The target was a DinB family protein from Gemmatimonadota bacterium, possibly one domain of a longer chain.

Target sequence: MDLLARLAAIEVRRQALLARVGEMDPAALARRPPDGGWSLLEVIEHLVLVEEVVLGAPDRPPYEHPPRRTLGNRLRYLMVMGVLRFGIDVRAPSRRMVPAGDADLAALRQRWDRNQAWFRAHLADLDPSGARRAVFRHPVSGPIDAHQAVTMLGAHLARHDGQVQRLLDAATAHAGAP

Starting binder, a 73-residue minibinder and the first running best: SKSEFAQFMKQLYNAMAELSQENGDEDMSEEEIEKIVSIMESFAKKHGNPDILEFVELMKEAIEEDEEEEEDQ

Predicted complex (target, then binder):
Amino acid sequence: MDLLARLAAIEVRRQALLARVGEMDPAALARRPPDGGWSLLEVIEHLVLVEEVVLGAPDRPPYEHPPRRTLGNRLRYLMVMGVLRFGIDVRAPSRRMVPAGDADLAALRQRWDRNQAWFRAHLADLDPSGARRAVFRHPVSGPIDAHQAVTMLGAHLARHDGQVQRLLDAATAHAGAP
Amino acid sequence: SKSEFAQFMKQLYNAMAELSQENGDEDMSEEEIEKIVSIMESFAKKHGNPDILEFVELMKEAIEEDEEEEEDQ
């Protein structure tokens, strides 16, 4: 499956999530569950932050001259993919991925839309050799290419599906309470 | 079981993360590769879990591919 088609599939899931949370009251979005976990808004911020760590941001763009990937980089990438695929609870690898909890949904949506538009345009301009240049990064794996980045971001979004659904269900039950 | 696979992945993930901190961007030494392979094989032998076995094969394939590239150059 080509990279643009795979990114489009992720985009469908991203838009579905945004549509569901866009209908919610801001107080419900910001409400943390009783057990002290992240609110829906904090989960969304986390998703955006992880994307920005991997893809880069205007103040920290992708590598212009990517380092040579090592065997260690490739093995650590496979490890990250295993952790994400099976939903394994490990320490967060970077503080840059931890939500601050101070952004509203509109601001997060703007950041997320901008990131996705940039990545889509970037992938559209790639040829096969460019797709293998490890210009992106993950704190554990190190340098990764466009194929790895798309796969990792898709797996990361899927990793949070259950958490998101539980928070949505709790918000519905809360709104229905007498 | 998922519990066995989760224990395996946590142990291996932590070991790999610590190696990343110590080496920075440097390639893994042959000794470090042997340590990682030993951990994977020990878990695979002890548990016989199909998910562990599949993951160990993926890791070994990456190692073999890397060795072939070096020989061709």

Nothing here was measured in a laboratory: every structure, contact and effect on binding described below is a computed prediction.

The first round paired two mutations in the loop between the binder's helices 1 and 2, Asp25→Asn and Glu26→Asp. It seems that the pair, when placed in the running best, was inconsequential for predicted binding. Neither original residue had a steady contact with the target. Asn25 had none either, while Asp26 formed a hydrogen bond from its backbone to target Arg76. On helix 1, binder Phe5 lost its contact with target Ile88. Both mutations sat at the margin of the interface, which probably left little to gain or lose. They were not carried forward.

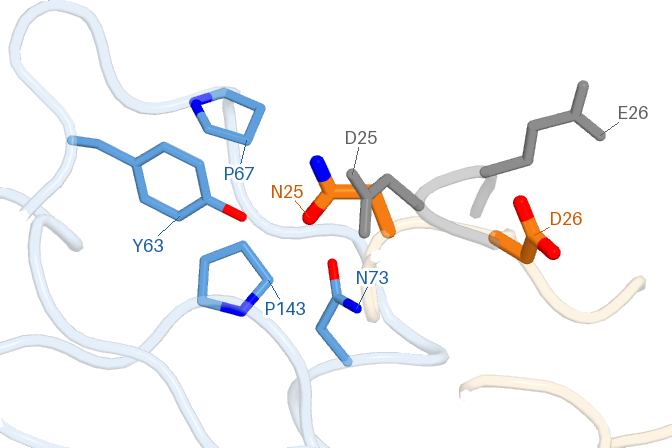
Close-up of Glu26→Asp and Asp25→Asn, with the old binder laid onto the new pose; the old side chains are gray, the new ones orange, and target residues Tyr63, Pro67, Asn73 and Pro143 blue. Throughout, dashed lines are the polar contacts of just the one model drawn; the discussion ignores those that don't recur across predictions.

The next round changed one residue near the start of helix 3, Asp51→Arg. With the running best as the baseline, Asp51→Arg raised predicted affinity for the target, by a clear margin. Asp51 had rested against target Phe86, and Arg51 did the same, so the listed contacts do not explain the gain. One possibility is that the longer arginine side chain covered more of the aromatic ring than the short, charged aspartate could. Arg51 was kept, and the design carrying it became the running best.

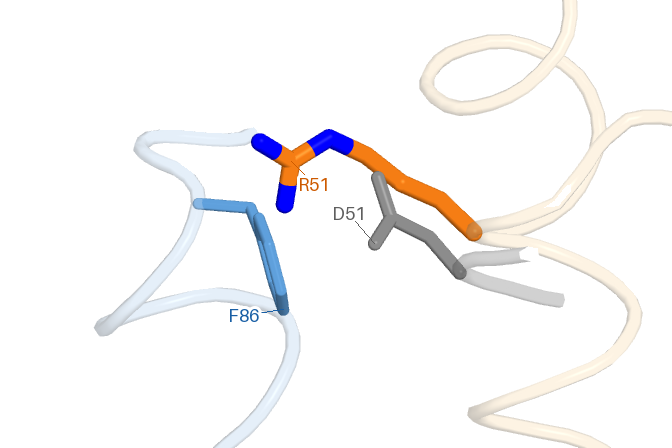
Close-up of Asp51→Arg beside target Phe86.

Two helices were altered in the following round: Phe5→Leu on helix 1 and Ala62→Pro on helix 3. Summary for Phe5→Leu with Ala62→Pro: a predicted setback, and a large one. Before the change, Phe5 lay against target Phe86 and Ile88, and Ala62 sat against target Arg74. Afterwards the model could not place the binder reliably, so no new contacts can be read for either residue. Proline tends to break a helix when placed in its middle, which may have mattered here, but the pair alone cannot show which mutation did the harm. Neither was kept.

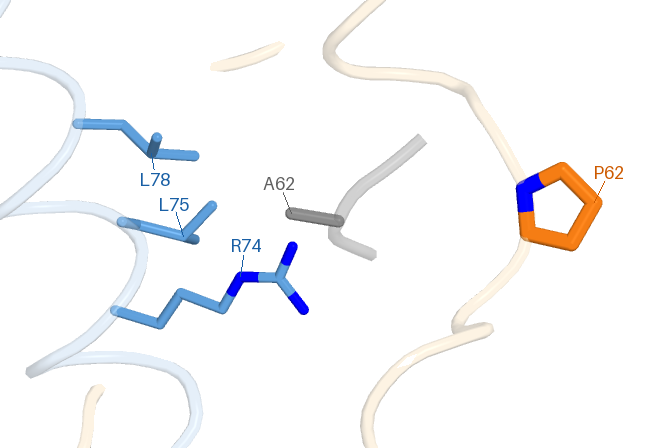
Close-up of Ala62→Pro, with the variant laid onto the earlier design's pose and target residues Arg74, Leu75 and Leu78 drawn.

Ala62→Pro was then tried by itself. When it was introduced into the running best, predicted binding to the target was again weakened severely. The small alanine had fitted against target Arg74; with proline there, the binder once more had no dependable placement. This round isolated the proline and showed it was enough to cause a large predicted loss, most likely by disturbing helix 3. What Leu5 does without it remained unknown. The running best still had Ala62.

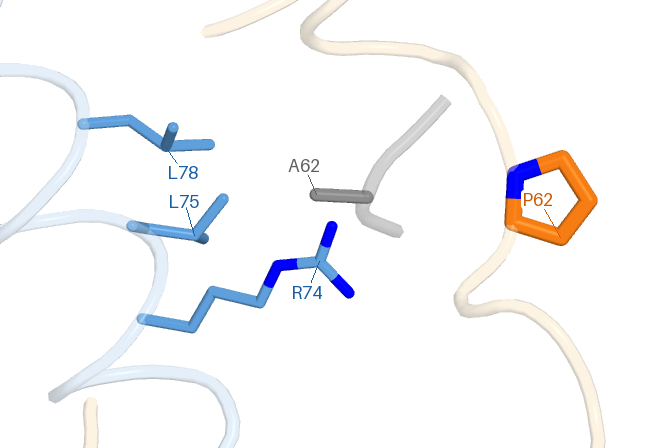
Close-up of Ala62→Pro on its own, with the variant laid onto the earlier design's pose and target residues Arg74, Leu75 and Leu78 drawn.

The next pair was Ala6→Ser on helix 1 and Asp27→Phe in the loop before helix 2. Here is the call for Ala6→Ser with Asp27→Phe: predicted binding was down, plainly though not drastically. Residue 6 made only light contact with target Ile88, as alanine and as serine. More changed at position 27. Asp27 had touched target Thr70, and its side chain had hydrogen-bonded to the backbone of target Gly72; Phe27 held no steady contact. The salt bridge between binder Glu65 and target Arg74 went too. Phenylalanine's side chain cannot form a conventional hydrogen bond, which may account for part of the loss, though the two mutations were not separated. Both were dropped.

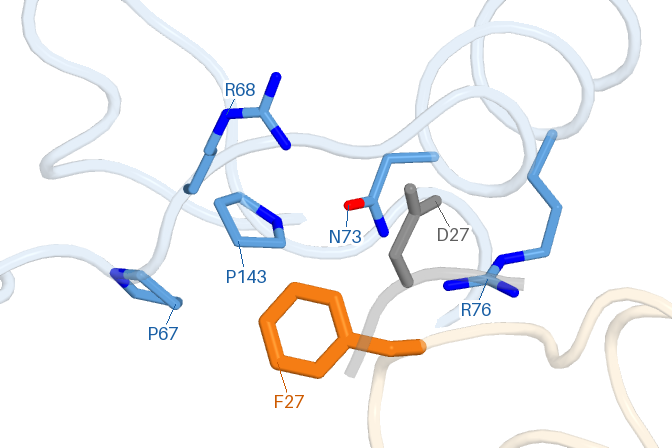
Close-up of Asp27→Phe, with the old binder laid onto the new pose and target residues Pro67, Arg68, Asn73, Arg76 and Pro143 drawn.

Position 5 came up again with Phe5→His, alongside Glu65→Asp on helix 3. It seems that this pair, when placed in the running best, was strongly unfavorable to predicted binding. Phe5 had been lying against target Phe86 and Ile88, and Glu65 had formed a salt bridge with target Arg74. The variant had no reliable predicted placement, so the fate of those contacts is unclear. Histidine is more polar than phenylalanine and probably suits such a hydrophobic patch less well. The shorter Asp65 may have contributed, and the round cannot divide the blame. Phe5 and Glu65 stayed.

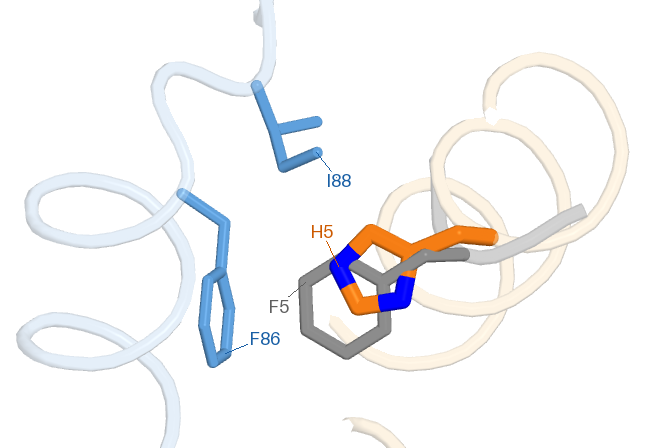
Close-up of Phe5→His, with target residues Phe86 and Ile88 drawn.

Two helix 1 positions changed next: Lys10→Gln and Ser20→Leu. With the running best as the baseline, Lys10→Gln plus Ser20→Leu clearly raised predicted affinity for the target. Lys10 had sat against target Ile88; Gln10 did too, and its side chain added a hydrogen bond to the backbone of target Asp89. Ser20 had only grazed target Arg76, whereas Leu20 settled against both Arg76 and Val140. Nearby, binder Tyr13 gained a side-chain hydrogen bond to the backbone of target Arg91, while Ala62 lost its contact with Arg74. The larger, greasier leucine probably helped bury surface that serine left open, but the gain belongs to the pair. Both mutations entered the running best.

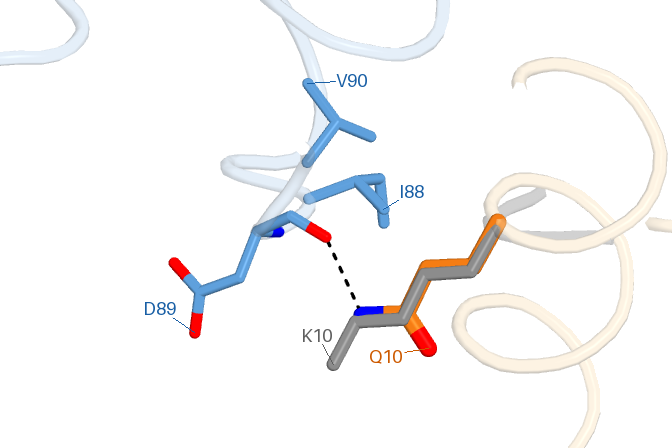
Close-up of Lys10→Gln, with target residues Ile88, Asp89 and Val90 drawn.

The new Gln10 was itself changed in the next round, Gln10→Asn, together with Leu12→Phe on the same helix. Summary for Gln10→Asn with Leu12→Phe: a large predicted setback. Asn10 kept the side-chain hydrogen bond to the backbone of target Asp89 but lost contact with target Ile88. Phe12 still met target Met79, as Leu12 had. Around them, Tyr13 gave up Met79 and its hydrogen bond to Arg91 for contacts with target Val80 and Pro93, Ala17 also reached Pro93, and Met16 lost Leu75. The bulkier phenylalanine may have pushed its neighbors out of place, though Asn10 could share the responsibility. Gln10 and Leu12 were retained.

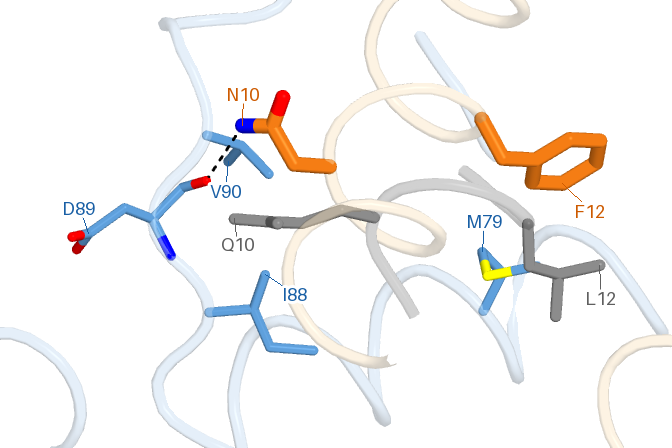
Close-up of Gln10→Asn and Leu12→Phe, with target residues Met79, Ile88, Asp89 and Val90 drawn.

Helix 1 was altered again with Tyr13→Gln and Met16→Leu. When this pair was introduced into the running best, predicted binding to the target was greatly weakened. Tyr13 had contacted target Met79, Val90 and Val140 and hydrogen-bonded through its side chain to the backbone of Arg91. Gln13 only grazed Asp89 and Val90. Met16 had covered target Leu75, Arg76 and Met79; Leu16 held nothing steadily. The whole binder shifted: Met9 lost Met79 and Gln10 lost both its contacts, while Glu26, through its backbone, and Met28 picked up Arg76. Loss of the tyrosine's aromatic ring is a likely factor, but the mutations were not tested apart. Neither was carried forward.

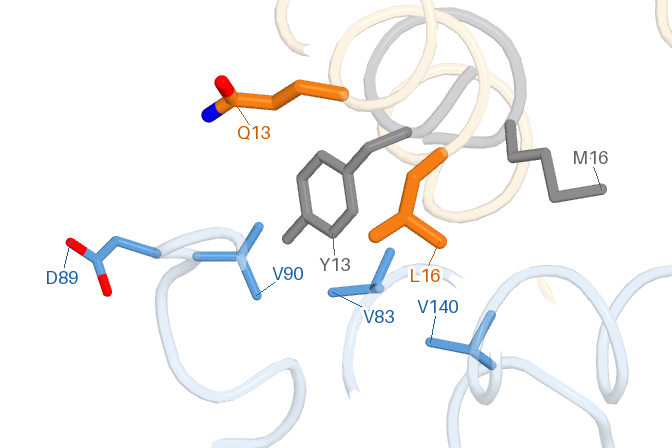
Close-up of Tyr13→Gln and Met16→Leu, with the old binder laid onto the new pose and target residues Val83, Asp89, Val90 and Val140 drawn.

Two methionines were replaced in the next round, Met9→Val on helix 1 and Met28→Glu in the loop before helix 2. Here is the call for Met9→Val with Met28→Glu: predicted binding was sharply down. Met9 had nestled among target Met79, Gly82 and Ile88, and Met28 had rested on target Gly72. No trustworthy placement came out for the variant, so the new side chains' contacts are unknown. Valine is shorter than methionine and may have left the space beside Met79 underfilled; the charge brought by Glu28 cannot be ruled out as a cause. Both methionines remained.

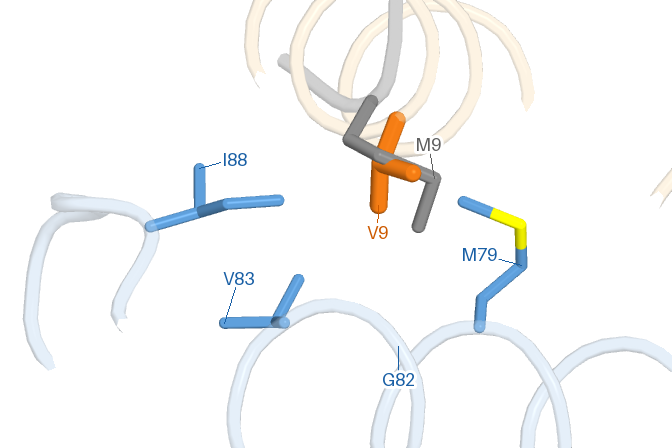
Close-up of Met9→Val, with target residues Met79, Gly82, Val83 and Ile88 drawn.

The following round joined Ala17→Leu on helix 1 with Asp66→Gln on helix 3. It seems that this pair, when placed in the running best, was favorable to predicted binding, by a clear margin. Ala17 had no steady contact, and Leu17 added just a light one with target Val140. Asp66 had lain against target Leu71; Gln66 kept that contact and gained a hydrogen bond with target Arg74. Tyr13 lost its own contact with Val140. The longer glutamine probably reached Arg74 more easily, though the credit cannot be divided between the two mutations. Both were kept, giving a new running best.

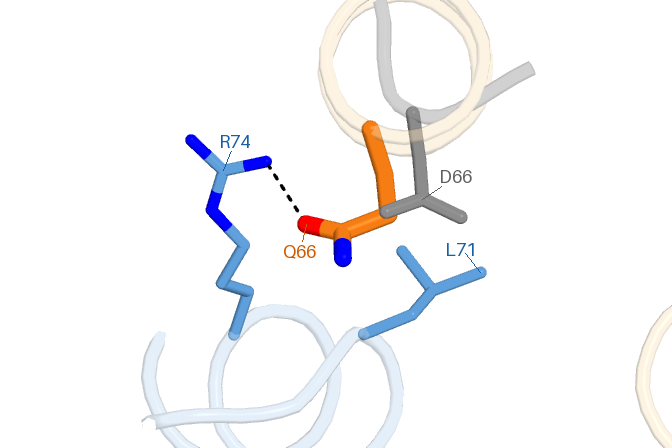
Close-up of Asp66→Gln, with target residues Leu71 and Arg74 drawn.

Ala62→Pro was now tested alone in this updated background. With the running best as the baseline, Ala62→Pro greatly lowered predicted affinity for the target. Ala62 was lightly touching target Leu71, Arg74, Leu75 and Leu78, and the proline variant again lacked a reliable placement. The changes made since its earlier test had not made the proline tolerable, which fits a problem with the helix itself. Ala62 stayed.

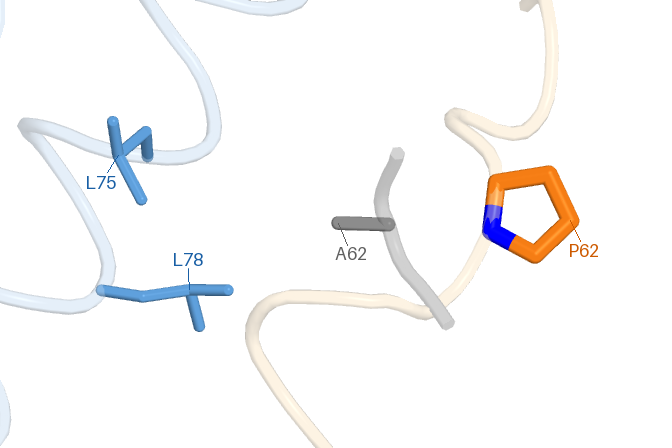
Close-up of Ala62→Pro in the updated background, with target residues Leu75 and Leu78 drawn.

The same proline then appeared with a change one helical turn further on: Ala62→Pro and Gln66→Glu. Summary for Ala62→Pro with Gln66→Glu: a large predicted setback. Neither Pro62 nor Glu66 held a steady contact, so Gln66's contact with target Leu71 and hydrogen bond with Arg74 were both gone. The binder shifted, with Tyr13 moving onto target Val83 and Val140 but losing its hydrogen bond to Arg91, and Leu17 reaching Arg91. In the loop, Asp27 lost Thr70 and Met28 lost Gly72. Since the proline alone had been enough for a large loss, this round says little about Glu66. The running best was unchanged.

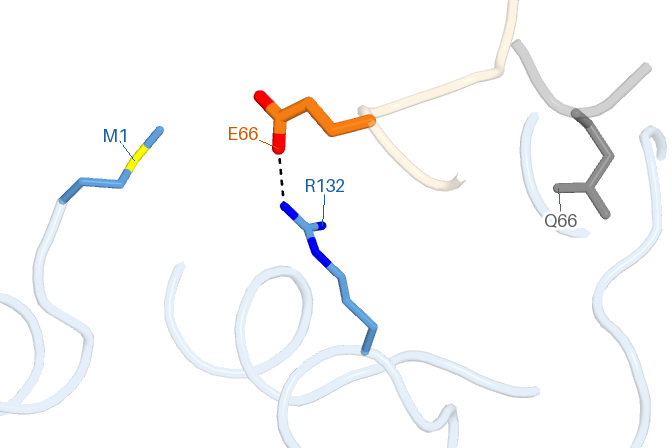
Close-up of Gln66→Glu, with the old binder laid onto the new pose and target residues Met1 and Arg132 drawn.

Another pairing followed, Gln21→Gly near the end of helix 1 with Ala62→Pro. When the two were introduced into the running best, predicted binding to the target was severely weakened. Residue 21 had no steady contact either before or after, and Pro62 had none. The binder shifted again: Tyr13 gained target Val83, Leu17 gained Pro93, and Asp25 formed a salt bridge with target Arg60. Against that, Met16 lost Leu75, Met28 lost Gly72, and Ile33 on helix 2 lost Leu71. The proline probably accounts for much of this, leaving the effect of Gly21 unresolved. Neither mutation was kept.

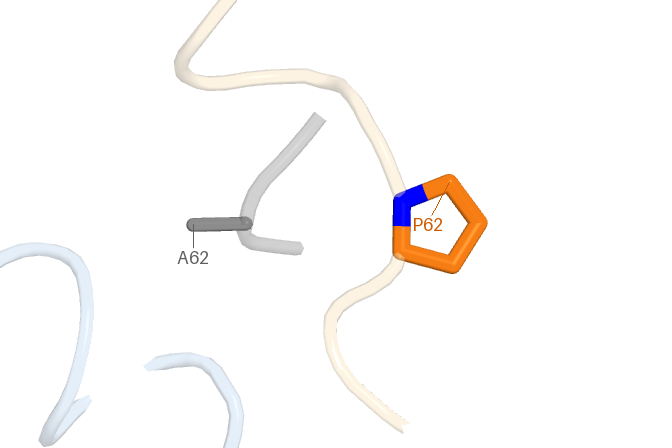
Close-up of Ala62→Pro from the pairing with Gln21→Gly, with the old binder laid onto the new pose and no target residue close enough to be drawn.

Leu12→Ser was tried on its own in the next round. Here is the call for Leu12→Ser: predicted binding was far down. Ser12 still touched target Met79, as Leu12 had, but its surroundings rearranged. Met9 exchanged Met79 for target Val83, Tyr13 gained Val83 and Val140 but lost the hydrogen bond to Arg91, and Met16 lost Leu75. Serine is small and polar, so it probably filled the space against Met79 poorly. With no second mutation, the loss can be assigned to this position. Leu12 was retained.

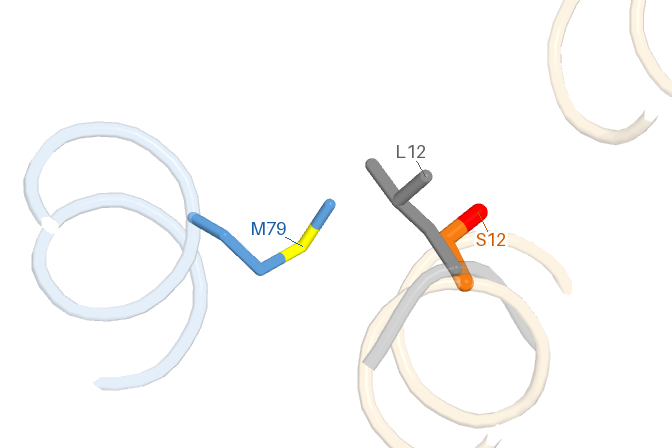
Close-up of Leu12→Ser, with target residue Met79 drawn.

The round after that combined Glu26→Ile in the loop with Ile63→Val on helix 3. It seems that this pair, when placed in the running best, was strongly unfavorable to predicted binding. Glu26 had no steady contact, and Ile26 gained one with target Arg76. Ile63 had touched target Leu71 and Leu75; Val63 kept only Leu71. Elsewhere, Gln10 lost Ile88, and Tyr13 traded Met79 and its Arg91 hydrogen bond for Val83 and Val140, while Leu17 reached Pro93. Valine's smaller side chain may have loosened the fit, but Ile26 was not tested separately. Both were dropped.

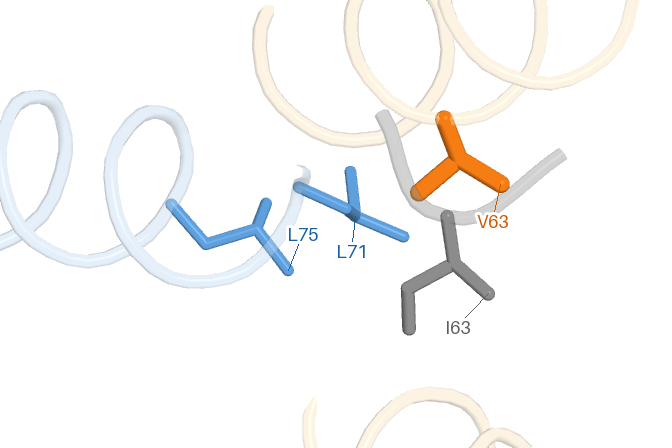
Close-up of Ile63→Val, with target residues Leu71 and Leu75 drawn.

That left the Ala17→Leu and Asp66→Gln design as the overall best, predicted to bind far better than the starting binder. It also carried Lys10→Gln, Ser20→Leu and Asp51→Arg.

Final binder: SKSEFAQFMQQLYNAMLELLQENGDEDMSEEEIEKIVSIMESFAKKHGNPRILEFVELMKEAIEEQEEEEEDQ

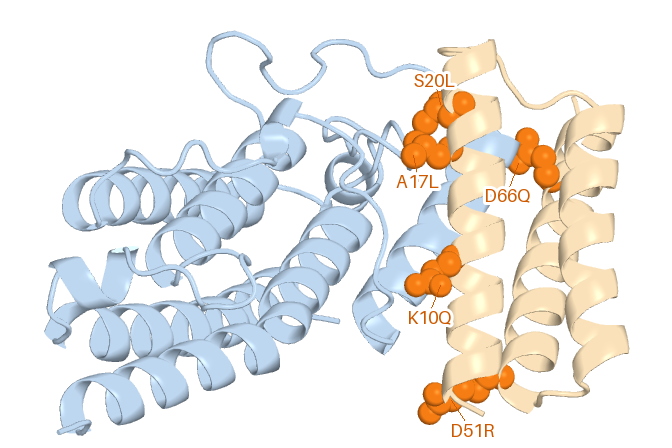
The whole final complex, with the target in pale blue, the binder in pale orange, and the side chains that differ from the start as orange spheres.

For this target, the predictions favor a binder whose helices 1 and 3 present a well-filled hydrophobic surface, edged with a few polar groups. On helix 1, Phe5, Met9, Leu12, Tyr13 and Met16 cover a patch formed mainly by target Leu75, Met79, Phe86, Ile88 and Val90. The evidence is firmest for Leu12, where serine alone brought a large predicted loss. Substitutions at the other four also accompanied large losses, but always in pairs, so keeping those residues is sensible rather than proven. Tyr13 is best left aromatic and able to hydrogen-bond to the backbone of Arg91.

At position 10, the predictions favor a side chain that both covers Ile88 and hydrogen-bonds to the backbone of Asp89, as glutamine does. Leucine at 20 and 17 and glutamine at 66 also look favorable, each with the caution that it arrived with a partner. Arg51, beside Phe86, has the clearest individual support among the gains.

On helix 3, Phe55, Leu58, Met59 and Ile63 face target Leu71, Leu75, Leu78 and Met79. Only Ile63 was varied, and its trimming to valine coincided with a large loss. Position 62 needs a small residue that suits a helix, and alanine fits; proline should be avoided, having failed alone in two backgrounds. Around target Arg74, Gln66 and the acidic Glu69 offer suitable polar partners. In the loop, Asp27 is worth keeping for its hydrogen bonds near Thr70 and Gly72, while positions 25 and 26 tolerated a conservative change.